User: My target is the PTS sugar transporter subunit IIA from Pectinatus, and my design is a 63-residue minibinder. How does it sit?

Target: MIYKKNFTSSVNIFMGLKSVDKVTAITQAGRYLVDGGFVKFDYIDSMVQRENLRSTYIGKGIAISHGMPGSEVFVHKTGICILQFPEGVDYEREKAYLVIGLAINPNDNNIFFSKLSDISEDSMLLKKLFITNDKHFFYSMFGQNFREKMK

Starting design: MPKSIREKLKKTPDNKFRILIFEYDYYSEQLKSGNGKSKKNAEKQIAKLEKLMRRYLERKLKR

The two are predicted to dock like this:
Amino acid sequence: MIYKKNFTSSVNIFMGLKSVDKVTAITQAGRYLVDGGFVKFDYIDSMVQRENLRSTYIGKGIAISHGMPGSEVFVHKTGICILQFPEGVDYEREKAYLVIGLAINPNDNNIFFSKLSDISEDSMLLKKLFITNDKHFFYSMFGQNFREKMK
Amino acid sequence: MPKSIREKLKKTPDNKFRILIFEYDYYSEQLKSGNGKSKKNAEKQIAKLEKLMRRYLERKLKR
Repeated sequence: MIYKKNFTSSVNIFMGLKSVDKVTAITQAGRYLVDGGFVKFDYIDSMVQRENLRSTYIGKGIAISHGMPGSEVFVHKTGICILQFPEGVDYEREKAYLVIGLAINPNDNNIFFSKLSDISEDSMLLKKLFITNDKHFFYSMFGQNFREKMK
Repeated sequence: MPKSIREKLKKTPDNKFRILIFEYDYYSEQLKSGNGKSKKNAEKQIAKLEKLMRRYLERKLKR
């Protein structure tokens, strides 16, 4: 109840993507953020720059791609794009099966990290998300909480 | 956040603490180099996260 009242994010899910290299995957996530109206085009290069500074791979098949500090000026509104690569994208010696494009407007409340944390506690659920072609299942894990608006 | 608390949380086996540390690091970067609004928000989020991390660490150390 309480954990769901402060949501402002809009979530866009892209499933079954063909594996590409890391920079291409990050660029794709950035393009989806641009196409969704969440960020200016400049944010894409900032996302690539941020990955090169220190990888945004967080472990267990997940990378969360975002811009350099200060790139908030390119963010129109909070948006999340979840790219599912069932065969993985190489991140050094690891693979990311979810590459998540993240743009946070500091004026918005968001619960993305909280929701991802809850989902990730169940390793079987997480592994199913890596390979499922069930859009409704995938969407139900993220969409309800990420689509609520702040008034 | 003290480095020793952050390092202890990194040794936690589940993904919940991995994401908590990532979120803390994300806002720590905003605090150092973000614009005024980003810094204000980062301060707010870090304060929240430190309370949460302290509570989780206390639970872990009591085992």

Advisor: All structures and outcomes here are computed, not measured in a lab. The binder's second helix makes most contacts. Its F22 nestles among target T56, I58, I64, H66 and F113, flanked by binder I19 and Y26. Binder K16 forms salt bridges with target D118 and E121, and binder E29 with target R50 and R54. This design is the baseline until a mutant improves on it.

User: What does F22H+K37E do to target engagement?

Advisor: Engagement is probably weaker. The smaller, more polar H22 loses target T56 and H66, which may outweigh E37's new hydrogen bond to target N107.

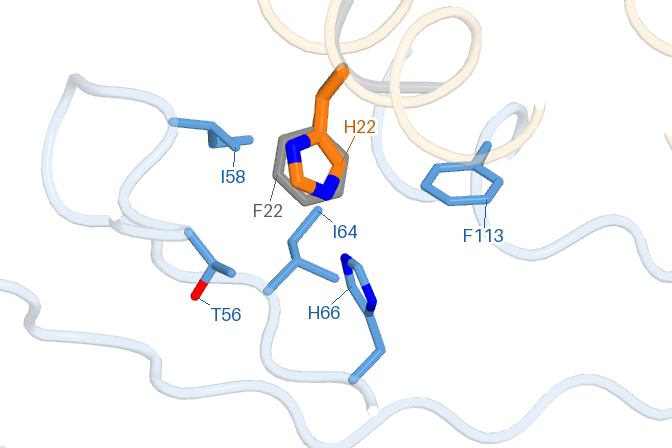
F22H beside target T56, I58, I64, H66 and F113, with the old side chain gray, the new one orange and target residues blue. Each close-up shows one of several predicted models, with close polar atoms joined by dashes; the description keeps to bonds found in a majority of the models.

User: How does N15Q+E23P affect the bound state?

Advisor: It is predicted to be greatly destabilised, with no reliable placement. N15 hydrogen-bonds to the backbone of target S120, and E23 touches target F113. Proline may disrupt the binding helix, though either mutation could be responsible.

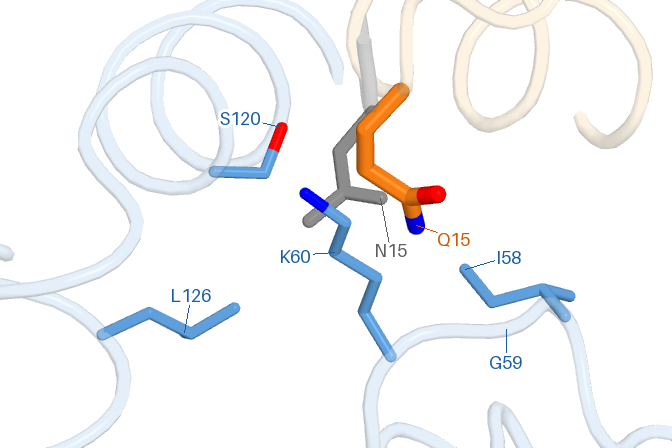
N15Q near target K60 and S120.

User: Would K16L+F22L loosen the hold?

Advisor: Yes, the predicted hold loosens sharply, and the pose becomes uncertain. Leucine can supply neither K16's salt bridges nor F22's broad aromatic face.

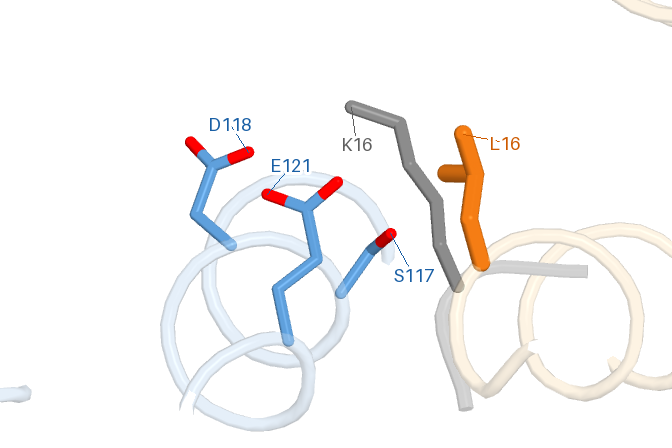
K16L near target S117, D118 and E121, with the mutant overlaid on the baseline pose.

User: Is N15T+E23D likely to gain or lose affinity?

Advisor: It is likely to lose a great deal, and no dependable pose emerges. Both replacements favor helices only weakly, and may fall short of N15's contact with target S120 and E23's with target F113.

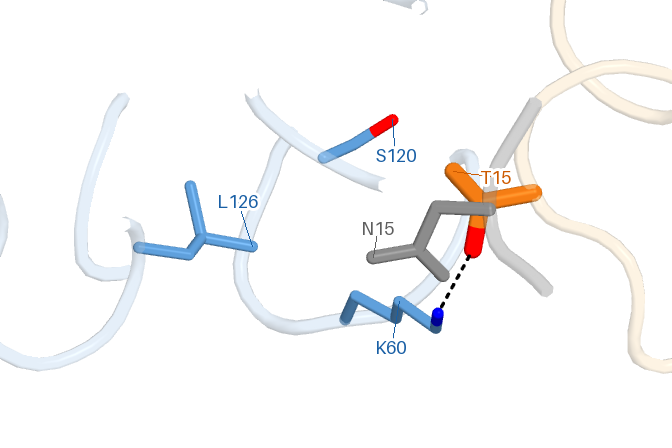
N15T near target K60, S120 and L126.

User: What is the consequence of N15T+Y26L?

Advisor: Probably far weaker engagement, without a convincing pose. Leucine removes the ring lying against target H66 and I104, but N15T also appears in the previous mutant and may contribute.

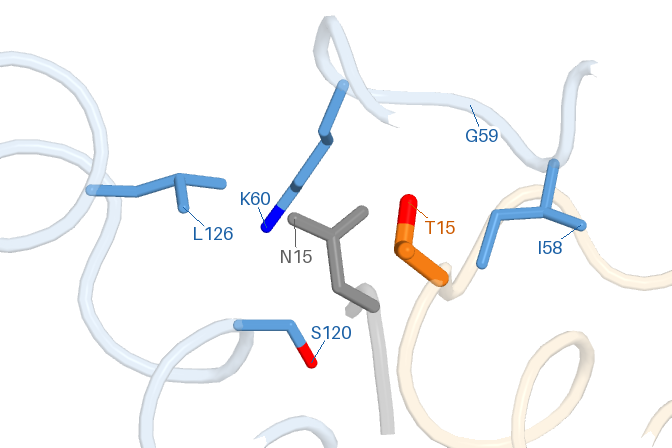
N15T beside target I58, K60 and S120.

User: How would you characterise the bound state with Y26D+S33Y?

Advisor: It is strongly destabilised in the prediction, and the binder's position is unclear. Aspartate puts a charge where a ring meets target I104, while tyrosine may crowd target P69, which the small S33 touches.

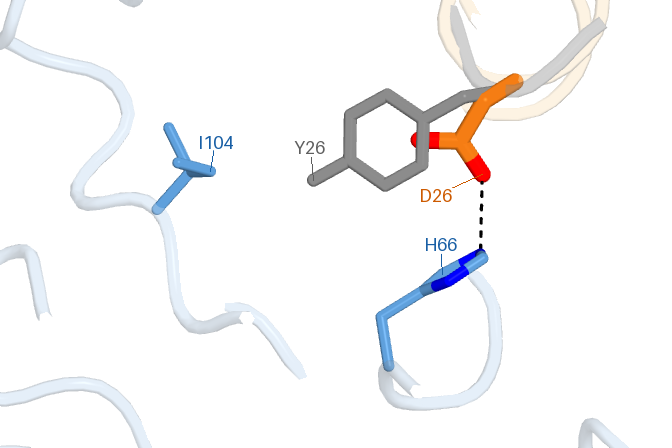
Y26D near target H66 and I104.

User: Would you expect P13W+E23V to loosen the hold?

Advisor: Yes, the modelled hold loosens. P13 grazes target K60, whereas W13 finds no lasting partner. V23 still touches target F113, but binder I19 loses target I58 and binder F22 loses target T56, suggesting a shifted helix.

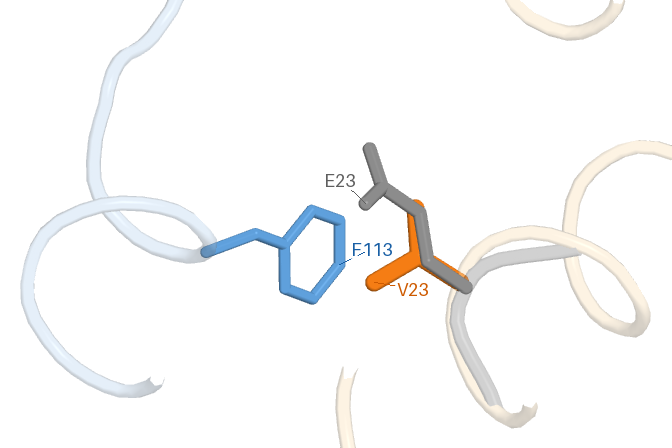
E23V beside target F113.

User: Does F22M+S33I gain or lose affinity?

Advisor: A large loss is predicted, with no trustworthy pose. Flexible methionine may fill F22's pocket poorly, and isoleucine adds bulk beside target P69. Their effects cannot be separated.

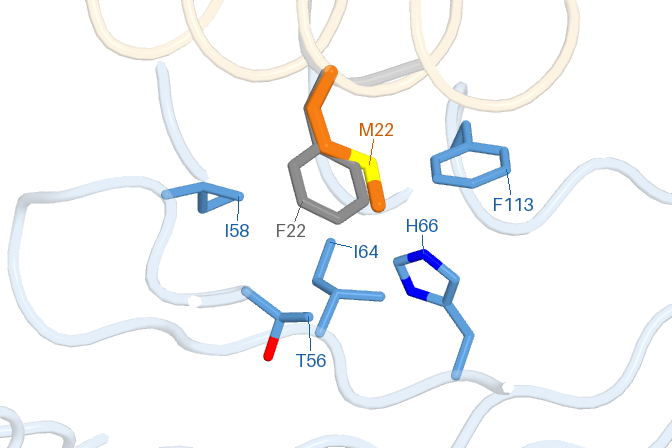
F22M among target T56, I58, I64, H66 and F113.

User: Predict the consequence of I19V+L20Y.

Advisor: Probably stronger engagement, so this mutant becomes the baseline. V19 keeps target L116 and S117 but gives up I58. Y20 brushes target S117, whereas L20 has no steady partner. Binder Y26 gains target F113, hinting that the helix settles better, even though binder R18 nears the like-charged target K60. Neither mutation can take sole credit.

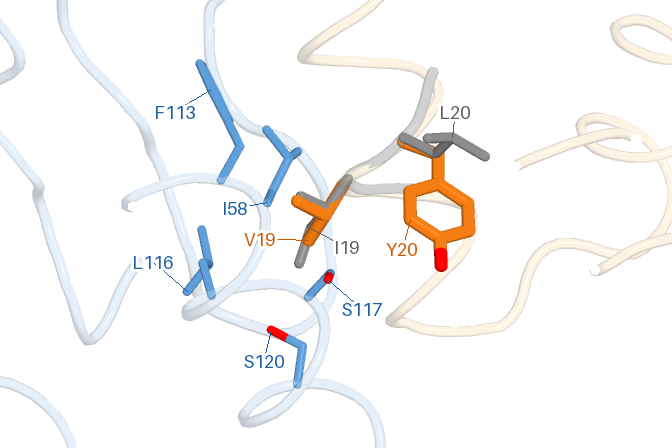
I19V+L20Y near target I58, F113, L116 and S117.

User: What is the impact of K16R+N41D on the bound state?

Advisor: It is predicted to be essentially unaltered, so the baseline stays. R16 keeps the salt bridges to target D118 and E121 and adds a hydrogen bond to S117. D41 touches target P106 as N41 does.

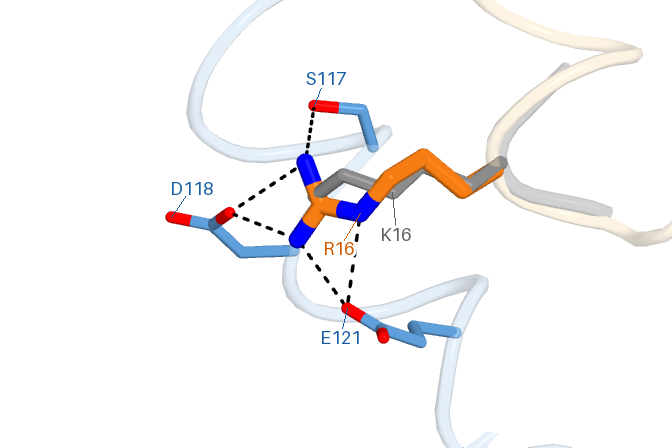
K16R beside target S117, D118 and E121.

User: Would V19M+F22V loosen the hold?

Advisor: Yes, it is expected to loosen. M19 reaches further, adding target I58 and F113, but V22 loses target T56, I64 and H66. Binder K16 also loses its salt bridge to target E121. Extra packing nearby apparently cannot replace the ring.

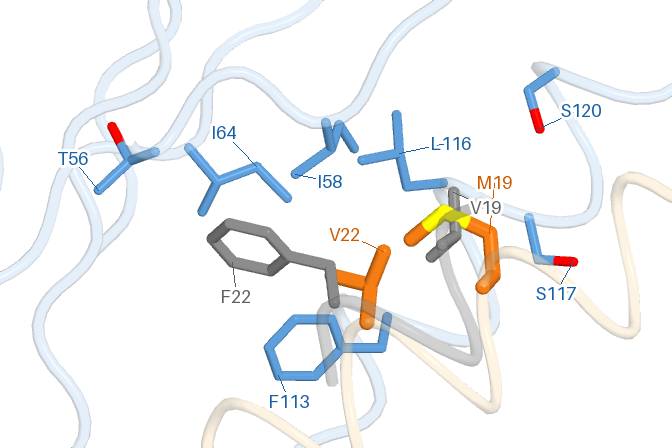
V19M+F22V near target I58, I64, F113 and L116.

User: Assess the affinity of E29K+G34A.

Advisor: It is likely to fall. K29 trades salt bridges with target R50 and R54 for a positive charge near R50, probably repelling it. A34 loses glycine's faint contact with target G70 and E72, and binder S33 leaves target P69.

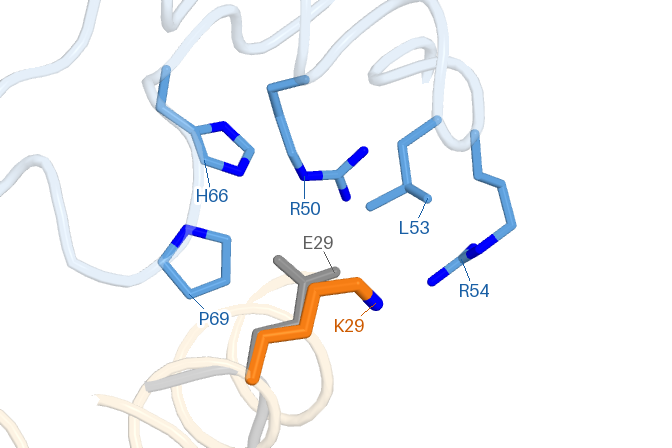
E29K near target R50, R54 and P69.

User: What does F22L+E23I do to engagement?

Advisor: It is probably far weaker, and the pose is unresolved. Both positions touch target F113 in the baseline. The replacements are hydrophobic, so shape may matter here as well as greasiness.

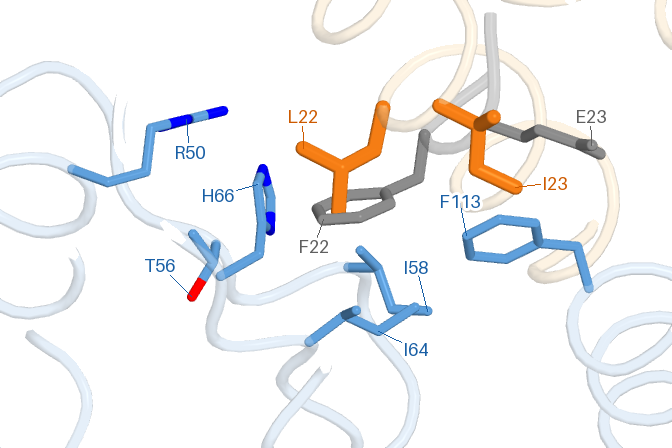
F22L+E23I near target I58, I64, H66 and F113.

User: How does the bound state respond to K10E+K16R?

Advisor: It is predicted to be stabilised, making this the new baseline. R16 again hydrogen-bonds to target S117 and now also presses against D118. Binder R59 gains a salt bridge to target E121, although binder D14 approaches that same acid and binder N15 loses a hydrogen bond to target S120. Position 10 has no steady target contact either way. Since K16R+N41D makes little difference, E10 may help indirectly, but the contacts do not show how.

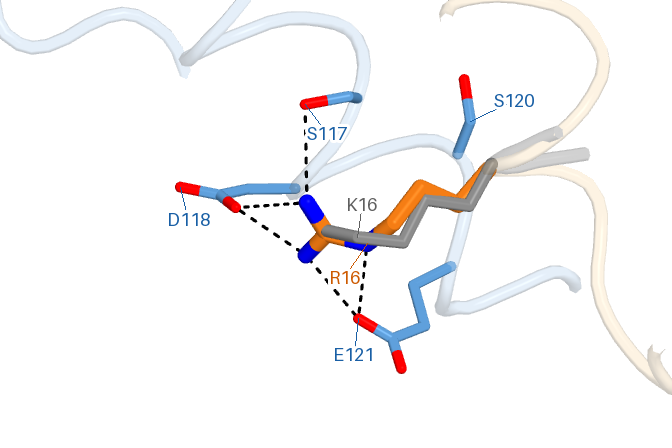
K16R near target S117, D118, S120 and E121.

User: Would you expect N41D+K48R to loosen the hold?

Advisor: No, the predicted hold is about the same, and the baseline stays. D41 retains target P106, and position 48 remains out of steady contact. Binder Y26 loses target F113 at little apparent cost.

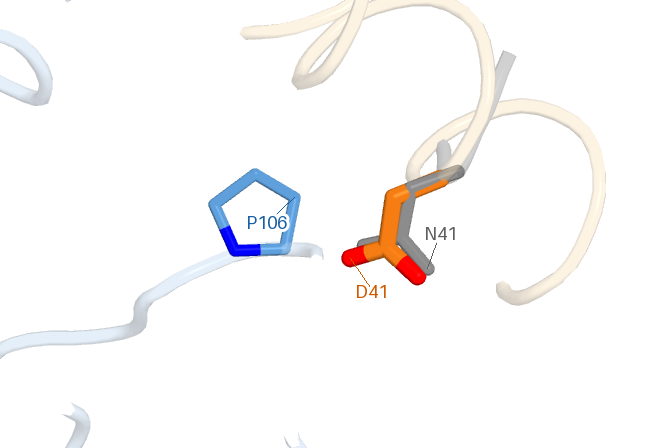
N41D beside target P106.

User: Is S4E+Y56L likely to gain or lose affinity?

Advisor: It is likely to lose affinity. Position 4 makes no steady target contact, and L56 loses tyrosine's light touch on target E121. Salt bridges from binder R16 to target D118 and binder R59 to target E121 disappear, perhaps outweighing N15's restored hydrogen bond to target S120.

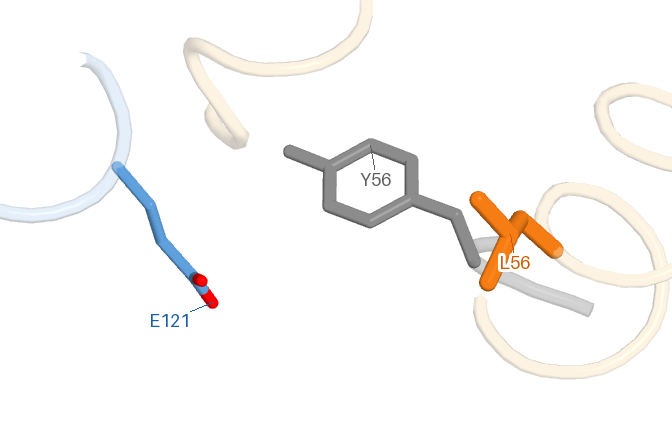
Y56L near target E121.

User: Predict the consequence of R16G+N35Q.

Advisor: Probably much weaker engagement. Glycine loses arginine's hydrogen bond to target S117 and its salt bridges to D118 and E121, and may weaken the helix. Binder F22 also loses target T56. Position 35 has no steady partner before or after, so R16G is the likelier cause.

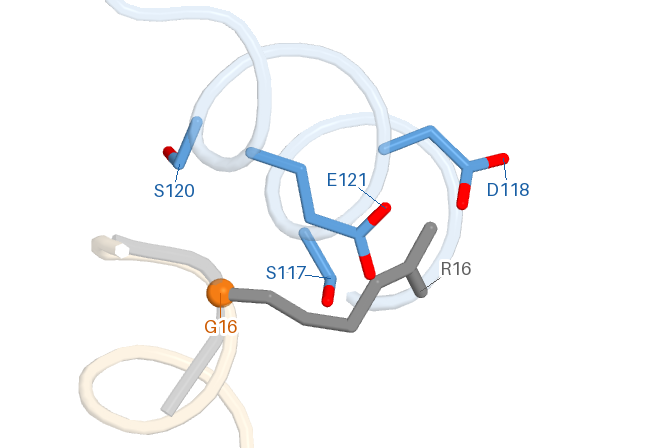
R16G near target S117, D118, S120 and E121.

User: Which design comes out best?

Advisor: The one carrying K10E+K16R+I19V+L20Y. It is predicted to bind far better than the start, with a confidently modelled interface.

Final design: MPKSIREKLEKTPDNRFRVYIFEYDYYSEQLKSGNGKSKKNAEKQIAKLEKLMRRYLERKLKR

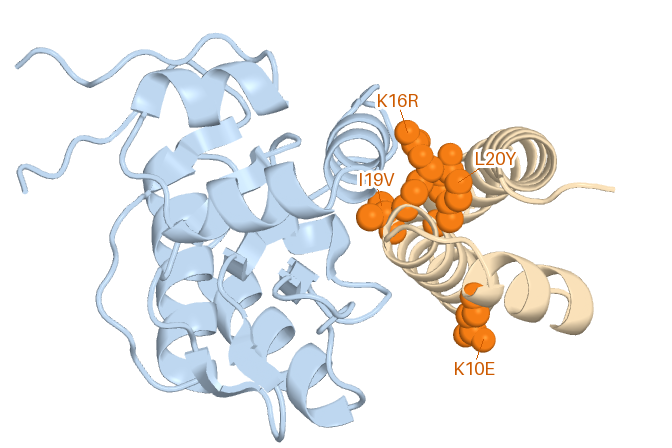
The final complex, with the target pale blue, the binder pale orange and side chains that differ from the start as orange spheres.

User: What does this target want from a binder?

Advisor: The predictions favor a helix with an aromatic centre and complementary charges on either side. Binder F22 fills the pocket around target I58, I64, H66 and F113, supported by Y26 against target H66 and I104 and by a compact V19, alongside Y20, near target L116 and S117. Binder position 16 suits a long positive side chain facing target D118 and E121, with binder R59 and K60 also pairing with E121. Position 29 suits an acid facing target R50 and R54.

The predictions also favor keeping binder N15, E23 and a small residue at 33, while position 41 tolerates asparagine or aspartate. They argue against replacing the rings at 22 and 26, removing the charge at 16, reversing it at 29, or putting proline in the binding helix. Every mutant pairs two mutations, so each single-position preference remains an inference.